# Mutations in a minibinder against a Streptomyces SnoaL-like protein

The target was a SnoaL-like domain-containing protein from Streptomyces.

Target sequence: MTEHPTPLHTLYGRWLEDLWNGDPSVAAEIVSPDFVGHWPDHEVHGPDGLAAAVRETHAMFDGVSFTLAVGPLVDGDMVAGRWIGSGKSRQGTARFIGNDILRARDGLFTEYWVATVVLP

Starting binder sequence: SLKLNKKAKNAEEMAELIVEELKKLFPNVKIDVEDAKKKGYIIINAVIDYDDDDDDDEEDAYEFVQALRQKGIAKLIQSSKNKISIIIAIRR

Here is the predicted structure of the unmutated complex.
Amino acid sequence: MTEHPTPLHTLYGRWLEDLWNGDPSVAAEIVSPDFVGHWPDHEVHGPDGLAAAVRETHAMFDGVSFTLAVGPLVDGDMVAGRWIGSGKSRQGTARFIGNDILRARDGLFTEYWVATVVLP
Amino acid sequence: SLKLNKKAKNAEEMAELIVEELKKLFPNVKIDVEDAKKKGYIIINAVIDYDDDDDDDEEDAYEFVQALRQKGIAKLIQSSKNKISIIIAIRR
């Protein structure tokens, strides 16, 4: 019993638990210096840009939490996962859903595409 | 539309400019401004109630939000029946 989970399953686990649910400063351990993240209406560049995106999310909501609902699915250098998120704002409890697609190289994520929506 | 070439000296002035523009574009907007000092942000919560079949308020809200992103200001917009909610995070 020697090889479970794969390196990319482990890296995606850190993406959710150590970064998005945890400490934005770990971004440089998870993504490459040339990382690009594609949100629906903007891009995020590099570990510093990603850390800022995480901090912004943590600023908008208290107690933000993302939980994996489907996956992660790994095929070659690609990872896909579906998550459910929640957080509290002055407007009440917000709920989110999203699909992550990530490309990896040399043990780090280099590119990210997210489709996400805030639920009514 | 939002005039993004106005110069703000700090996050407080930027927040004031954003609130002013929201009120100009959406006269019935309800705005709550929170100083999230422990996180290093000012948070603007804006709610626009509309009862209008022509979609002008929704289109205007999305244009406003896009202009904020072009200035590097983090935002989130949620649309539901007759209501638009916007959360804006301004880094200090």

All structures described here were predicted, and all changes in binding were computed from them by a model rather than measured.

## D32G/E34L/I87L

The D32G/E34L/I87L mutant was expected to be a far weaker binder than the starting design. On the binder's first strand, D32 and E34 had formed salt bridges with target R90, while I87 on the fourth strand had rested against target M60 and F61. The mutant could not be placed reliably on the target. Removing the negative charges beside R90 was a plausible cause, but could not be separated from the change at position 87. The starting sequence remained the working design.

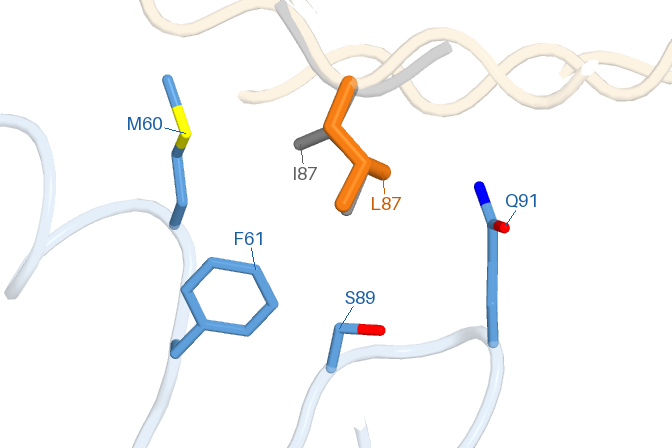
I87L overlaid on the earlier design's pose near target M60, F61, S89 and Q91, with the old side chain in gray, the new one in orange and target residues in blue. These views use one predicted model apiece and draw its polar contacts as dashes; some don't hold up in repeat predictions, and the text doesn't count them.

## V47T

V47T was predicted to leave binding essentially unchanged. Valine on the binder's second strand had packed against target Q91, which the similarly sized but more polar threonine only grazed. Elsewhere, the salt bridge to target D41 passed from binder K75 to binder R69. The mutation was not kept.

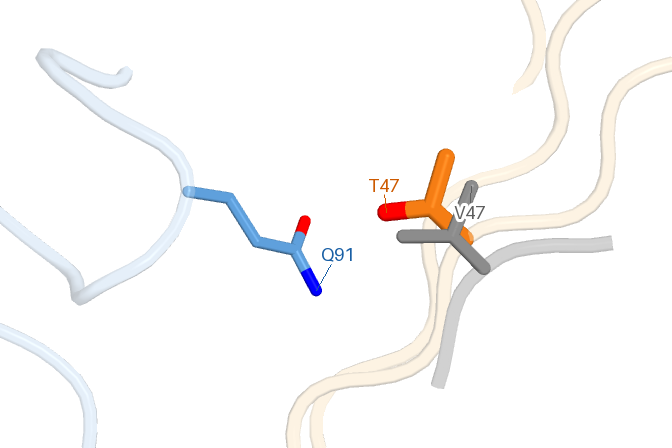
V47T beside target Q91.

## I43M/S85H/A89V

The model computed I43M/S85H/A89V to be highly unfavorable, and the set was discarded. Binder I43 and A89 had made nonpolar contacts with target A59 and M60, respectively, and binder S85 had hydrogen-bonded to target Q91. No dependable bound arrangement emerged for the mutant. A longer methionine or bulkier valine may have crowded the target helix, although none of these mutations was tested alone.

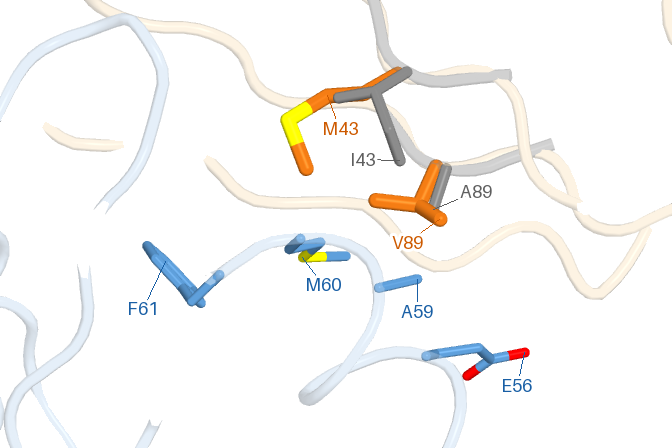
I43M and A89V superimposed on the earlier design's pose, with target E56, A59, M60 and F61.

## D32W/Y41R/A74V

With D32W/Y41R/A74V, the design was much less likely to bind, by the model. Binder D32 had paired with target R90, the ring of binder Y41 had lain across target R55, E56 and A59, and binder A74 had touched target E56. The mutant's contacts were uncertain. Losing a salt bridge, or replacing a ring with a positive charge near R55, could have contributed. The working design was unchanged.

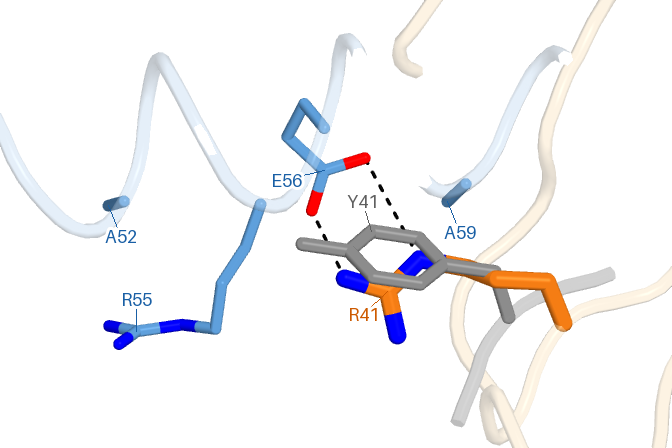
Y41R with target A52, R55, E56 and A59.

## E34P/A74S/I87L

E34P/A74S/I87L was predicted to destabilize the complex severely and was dropped. The original residues had supplied a salt bridge to target R90 (E34), packing on target E56 (A74) and packing on target M60 and F61 (I87). The model could not position the mutant with confidence. Proline lacks the backbone NH used in strand pairing, so it may have distorted the first strand as well as removing a charge. Both mutants containing I87L had also lost E34, leaving the leucine's own effect unknown.

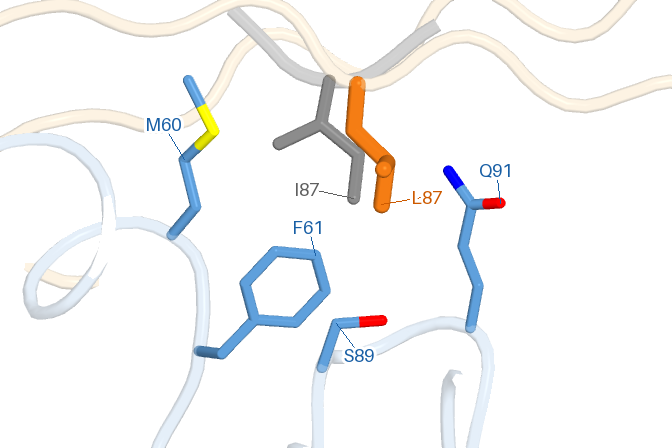
I87L laid onto the earlier design's pose, among target M60, F61, S89 and Q91.

## K39D/S85D/A89N

A much weaker binder was expected from K39D/S85D/A89N, which was not retained. From a binder loop, K39 had hydrogen-bonded to the backbone of target H58, touched target A59 and formed a salt bridge with target D62. Binder S85 and A89 had met target Q91 and M60. Without a trustworthy mutant pose, the causes could only be inferred: aspartate at 39 might repel D62, and polar asparagine might fit poorly against M60.

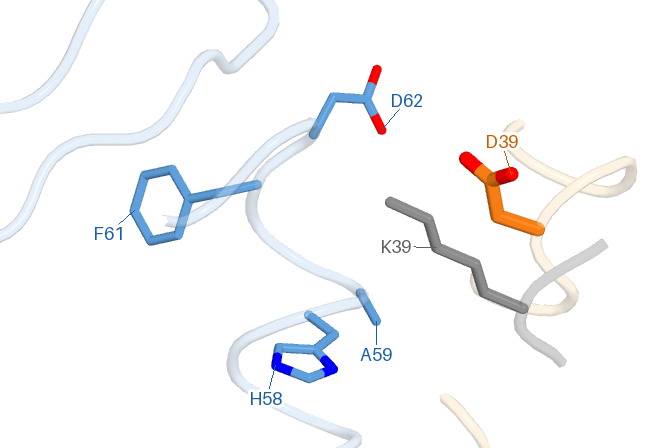
K39D overlaid on the earlier design's pose, with target H58, A59, F61 and D62.

## K39L

On its own, K39L was predicted to weaken binding, so the lysine stayed. The mutant's placement was uncertain, but a leucine side chain can provide neither the hydrogen bond to target H58 nor the salt bridge to target D62. Together with the preceding mutant, this suggested that position 39 depended on lysine's charged tip, beyond its nonpolar contact with target A59.

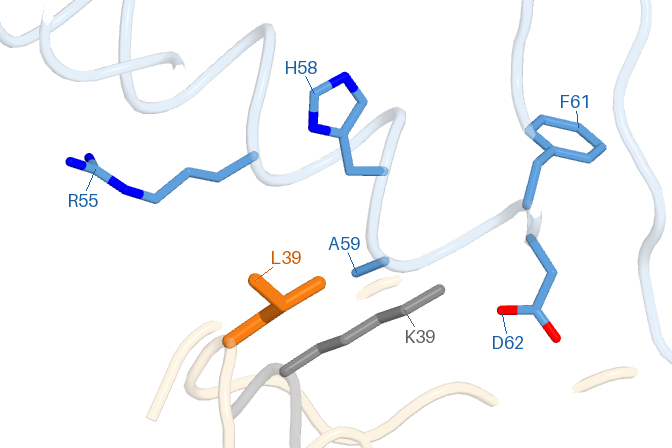
K39L near target R55, H58, A59, F61 and D62.

## V47I

V47I was computed to be about neutral. Isoleucine packed against target Q91 as valine had, and its extra carbon reached no new partner. Position 47 thus appeared indifferent to the choice among the β-branched side chains, and the working design kept valine.

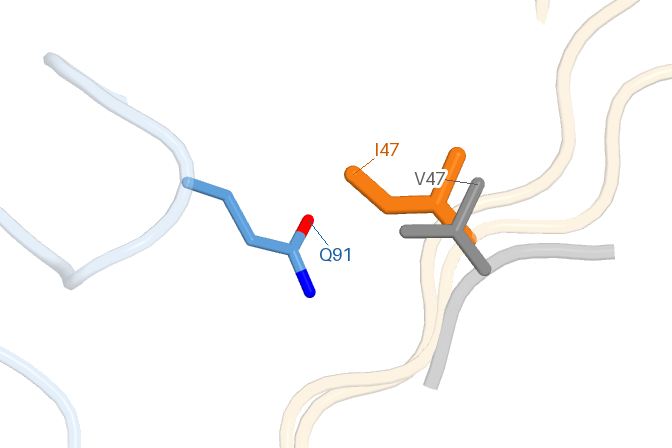
V47I next to target Q91.

## E34R/A74V/I86L

The E34R/A74V/I86L mutant was less likely to bind, by the model, and was set aside. Binder E34 had packed and paired with target R90, A74 had touched target E56, and I86 had only brushed target Q91. The new contacts could not be assigned reliably. Repulsion between the introduced arginine and R90 was a reasonable explanation, though the other mutations may also have mattered.

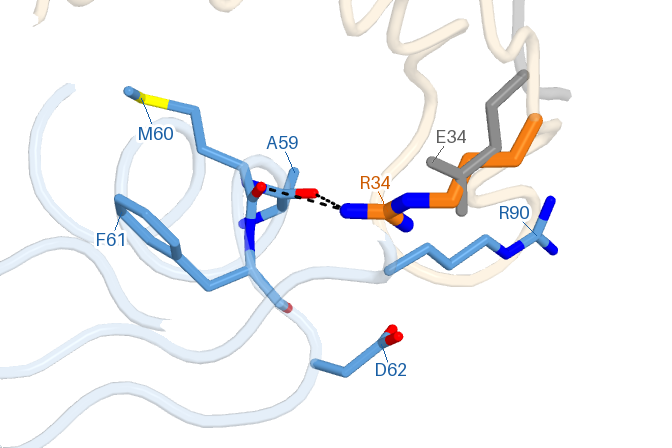
E34R with target A59, M60, F61, D62 and R90.

## L76F

L76F was predicted to strengthen binding. Leucine on the binder's third strand had packed against target F61 and V118. Phenylalanine preserved those contacts and also reached target F96, so the larger aromatic side chain probably filled this hydrophobic patch more completely. The mutant became the working design.

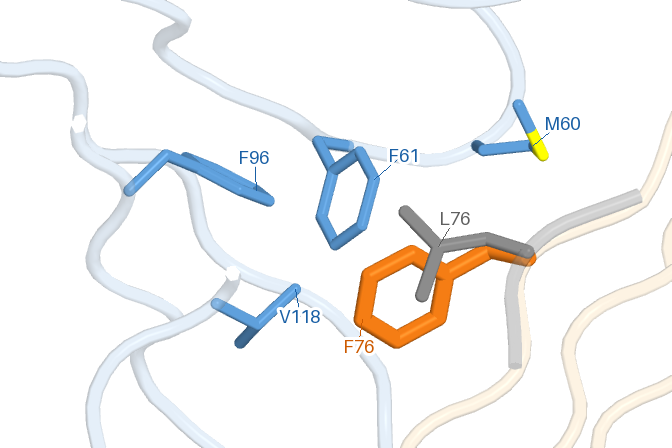
L76F among target M60, F61, F96 and V118.

## Y41F/F76S/I87Q

Together, Y41F/F76S/I87Q were computed to be strongly unfavorable. Binder Y41 had covered target R55, E56 and A59, while binder F76 and I87 had between them covered target M60, F61, F96 and V118. The model found no convincing pose for the mutant. Serine and glutamine would offer polar groups to that hydrophobic surface, a likely cost, but this mutant could not resolve the individual effects. The working design still carried only L76F.

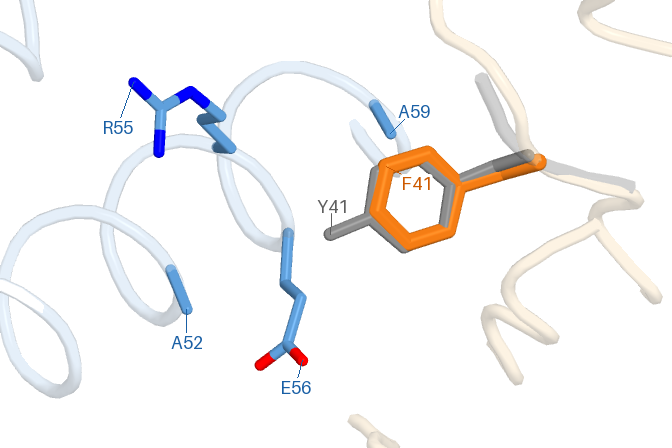
Y41F beside target A52, R55, E56 and A59.

## I87V

The I87V mutant was expected to be a weaker binder than the working design. Isoleucine had contacted target M60 and F61, whereas valine, one carbon shorter, held M60 but lost F61. Hydrophobic character alone therefore seemed insufficient here without the reach to meet F61. Isoleucine was retained.

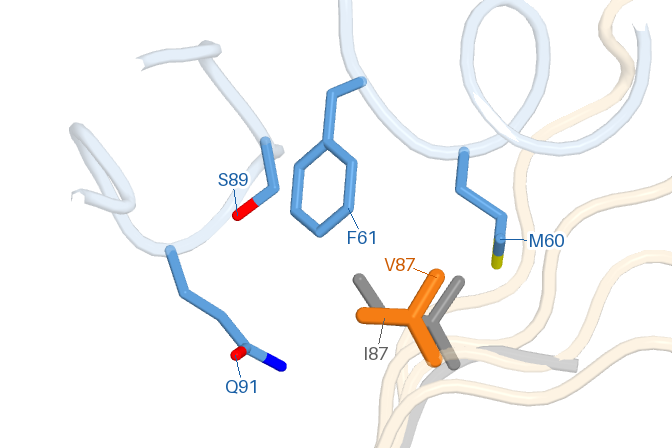
I87V with target M60, F61, S89 and Q91.

## D32N/Q66N/R69L

D32N/Q66N/R69L was predicted to weaken binding greatly and was not carried forward. In the working design, D32 had formed a salt bridge with target R90. On the binder's second helix, R69 had packed against target D41 and H42 and paired with target E56, while Q66 had scarcely reached target D41. The mutant's binding mode was unresolved. Neutralizing both D32 and R69 may have removed too much charge complementarity.

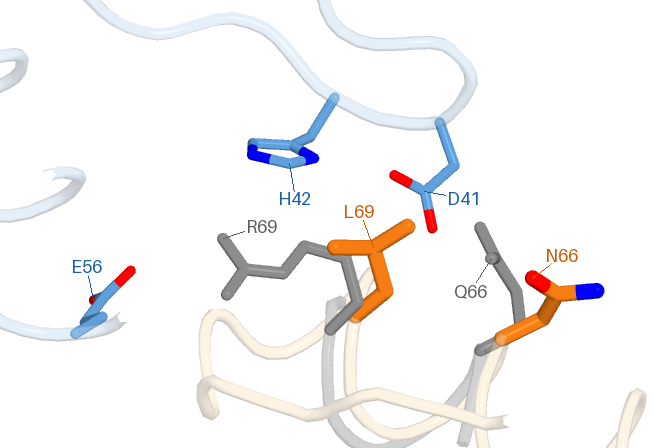
R69L and Q66N superimposed on the earlier design's pose, with target D41, H42 and E56.

## Y41F

As a single mutation, Y41F was predicted to stabilize the complex, and it joined L76F in the working design. Phenylalanine lay against target R55, E56 and A59 just as tyrosine had, so the local contacts did not explain the gain. A new salt bridge between binder R91 and target E56 may have helped. The result also implied that the computed loss with Y41F/F76S/I87Q had come from one or both polar substitutions.

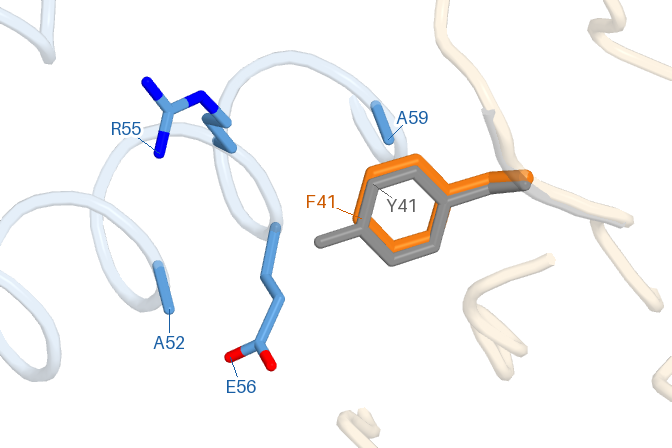
Y41F against target A52, R55, E56 and A59.

## D32E/A36K/S85F

By the model, D32E/A36K/S85F made the design more likely to bind. Glutamate at 32 maintained the salt bridge to target R90. Binder A36 had made no persistent target contact, but lysine there hydrogen-bonded to the backbone of target A59 and paired with target D62. Binder S85 by then only skimmed target Q91, whereas phenylalanine packed against it. The longer side chains apparently extended the interface, though no single one could be credited. All three entered the working design.

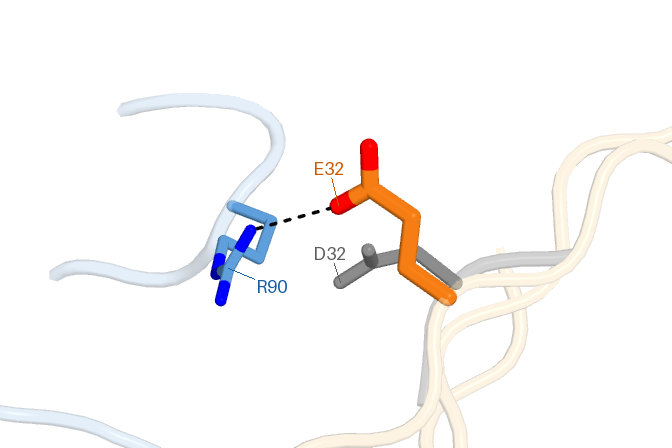
D32E beside target R90.

## V47F/Q70K/K75N

V47F/Q70K/K75N was computed to be favorable and was adopted. Binder F47 packed against target R90 as well as Q91, where valine had met only Q91. Q70K gave up a marginal contact with target D41, and K75N exchanged a salt bridge to D41 for a faint contact with target M60.

Elsewhere, binder Q78 gained a hydrogen bond to target Q91, and binder F85 reached target S89. Binder E34 lost its salt bridge to target R90, and binder R69 no longer packed on target D41. The broader packing around the target's S89–Q91 loop may have outweighed these losses, but V47F was not tested in isolation.

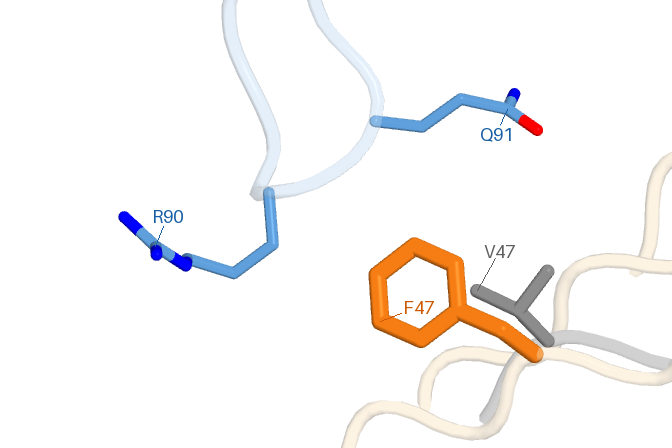
V47F with target R90 and Q91.

## The resulting design and the target's preferences

The best design overall carried D32E/A36K/Y41F/V47F/Q70K/K75N/L76F/S85F. It was expected to be a far stronger binder than the starting design, and its interface was predicted with confidence.

Final binder sequence: SLKLNKKAKNAEEMAELIVEELKKLFPNVKIEVEDKKKKGFIIINAFIDYDDDDDDDEEDAYEFVQALRKKGIANFIQSSKNKIFIIIAIRR

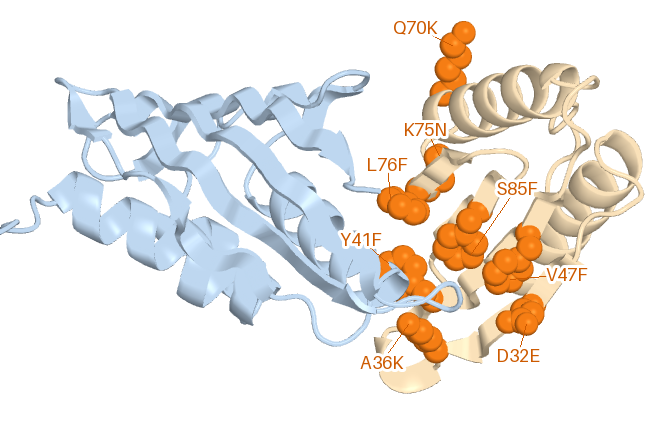
The whole final complex, with the target in pale blue, the binder in pale orange and side chains that differ from the start as orange spheres.

The predictions favored a binder sheet with a hydrophobic center. The clearest preferences, from single mutations, were phenylalanine over leucine at 76 against target F61, F96 and V118, isoleucine over valine at 87 against target M60 and F61, and phenylalanine over tyrosine at 41 along the target helix. Binder I43, A74 and A89 completed the packing on that helix and were changed only within unfavorable combinations. Aromatic rings at 47 and 85 covered the target's S89–Q91 loop, although both arrived alongside other mutations.

Around this center, the model favored complementary charges: an acidic residue at 32 facing target R90, lysine at 39 and probably at 36 facing target D62 and the nearby backbone, and arginine at 91 facing target E56. Binder E34, N45, R69 and Q78 added packing or hydrogen bonds, whereas a salt bridge to target D41 appeared dispensable.

The predictions argued against shortening I87 or removing the charge of K39. On the less direct evidence of combined mutations, they also disfavored polar side chains at 76, 87 and 89, loss of the acidic residues at 32 and 34, and proline in the first strand.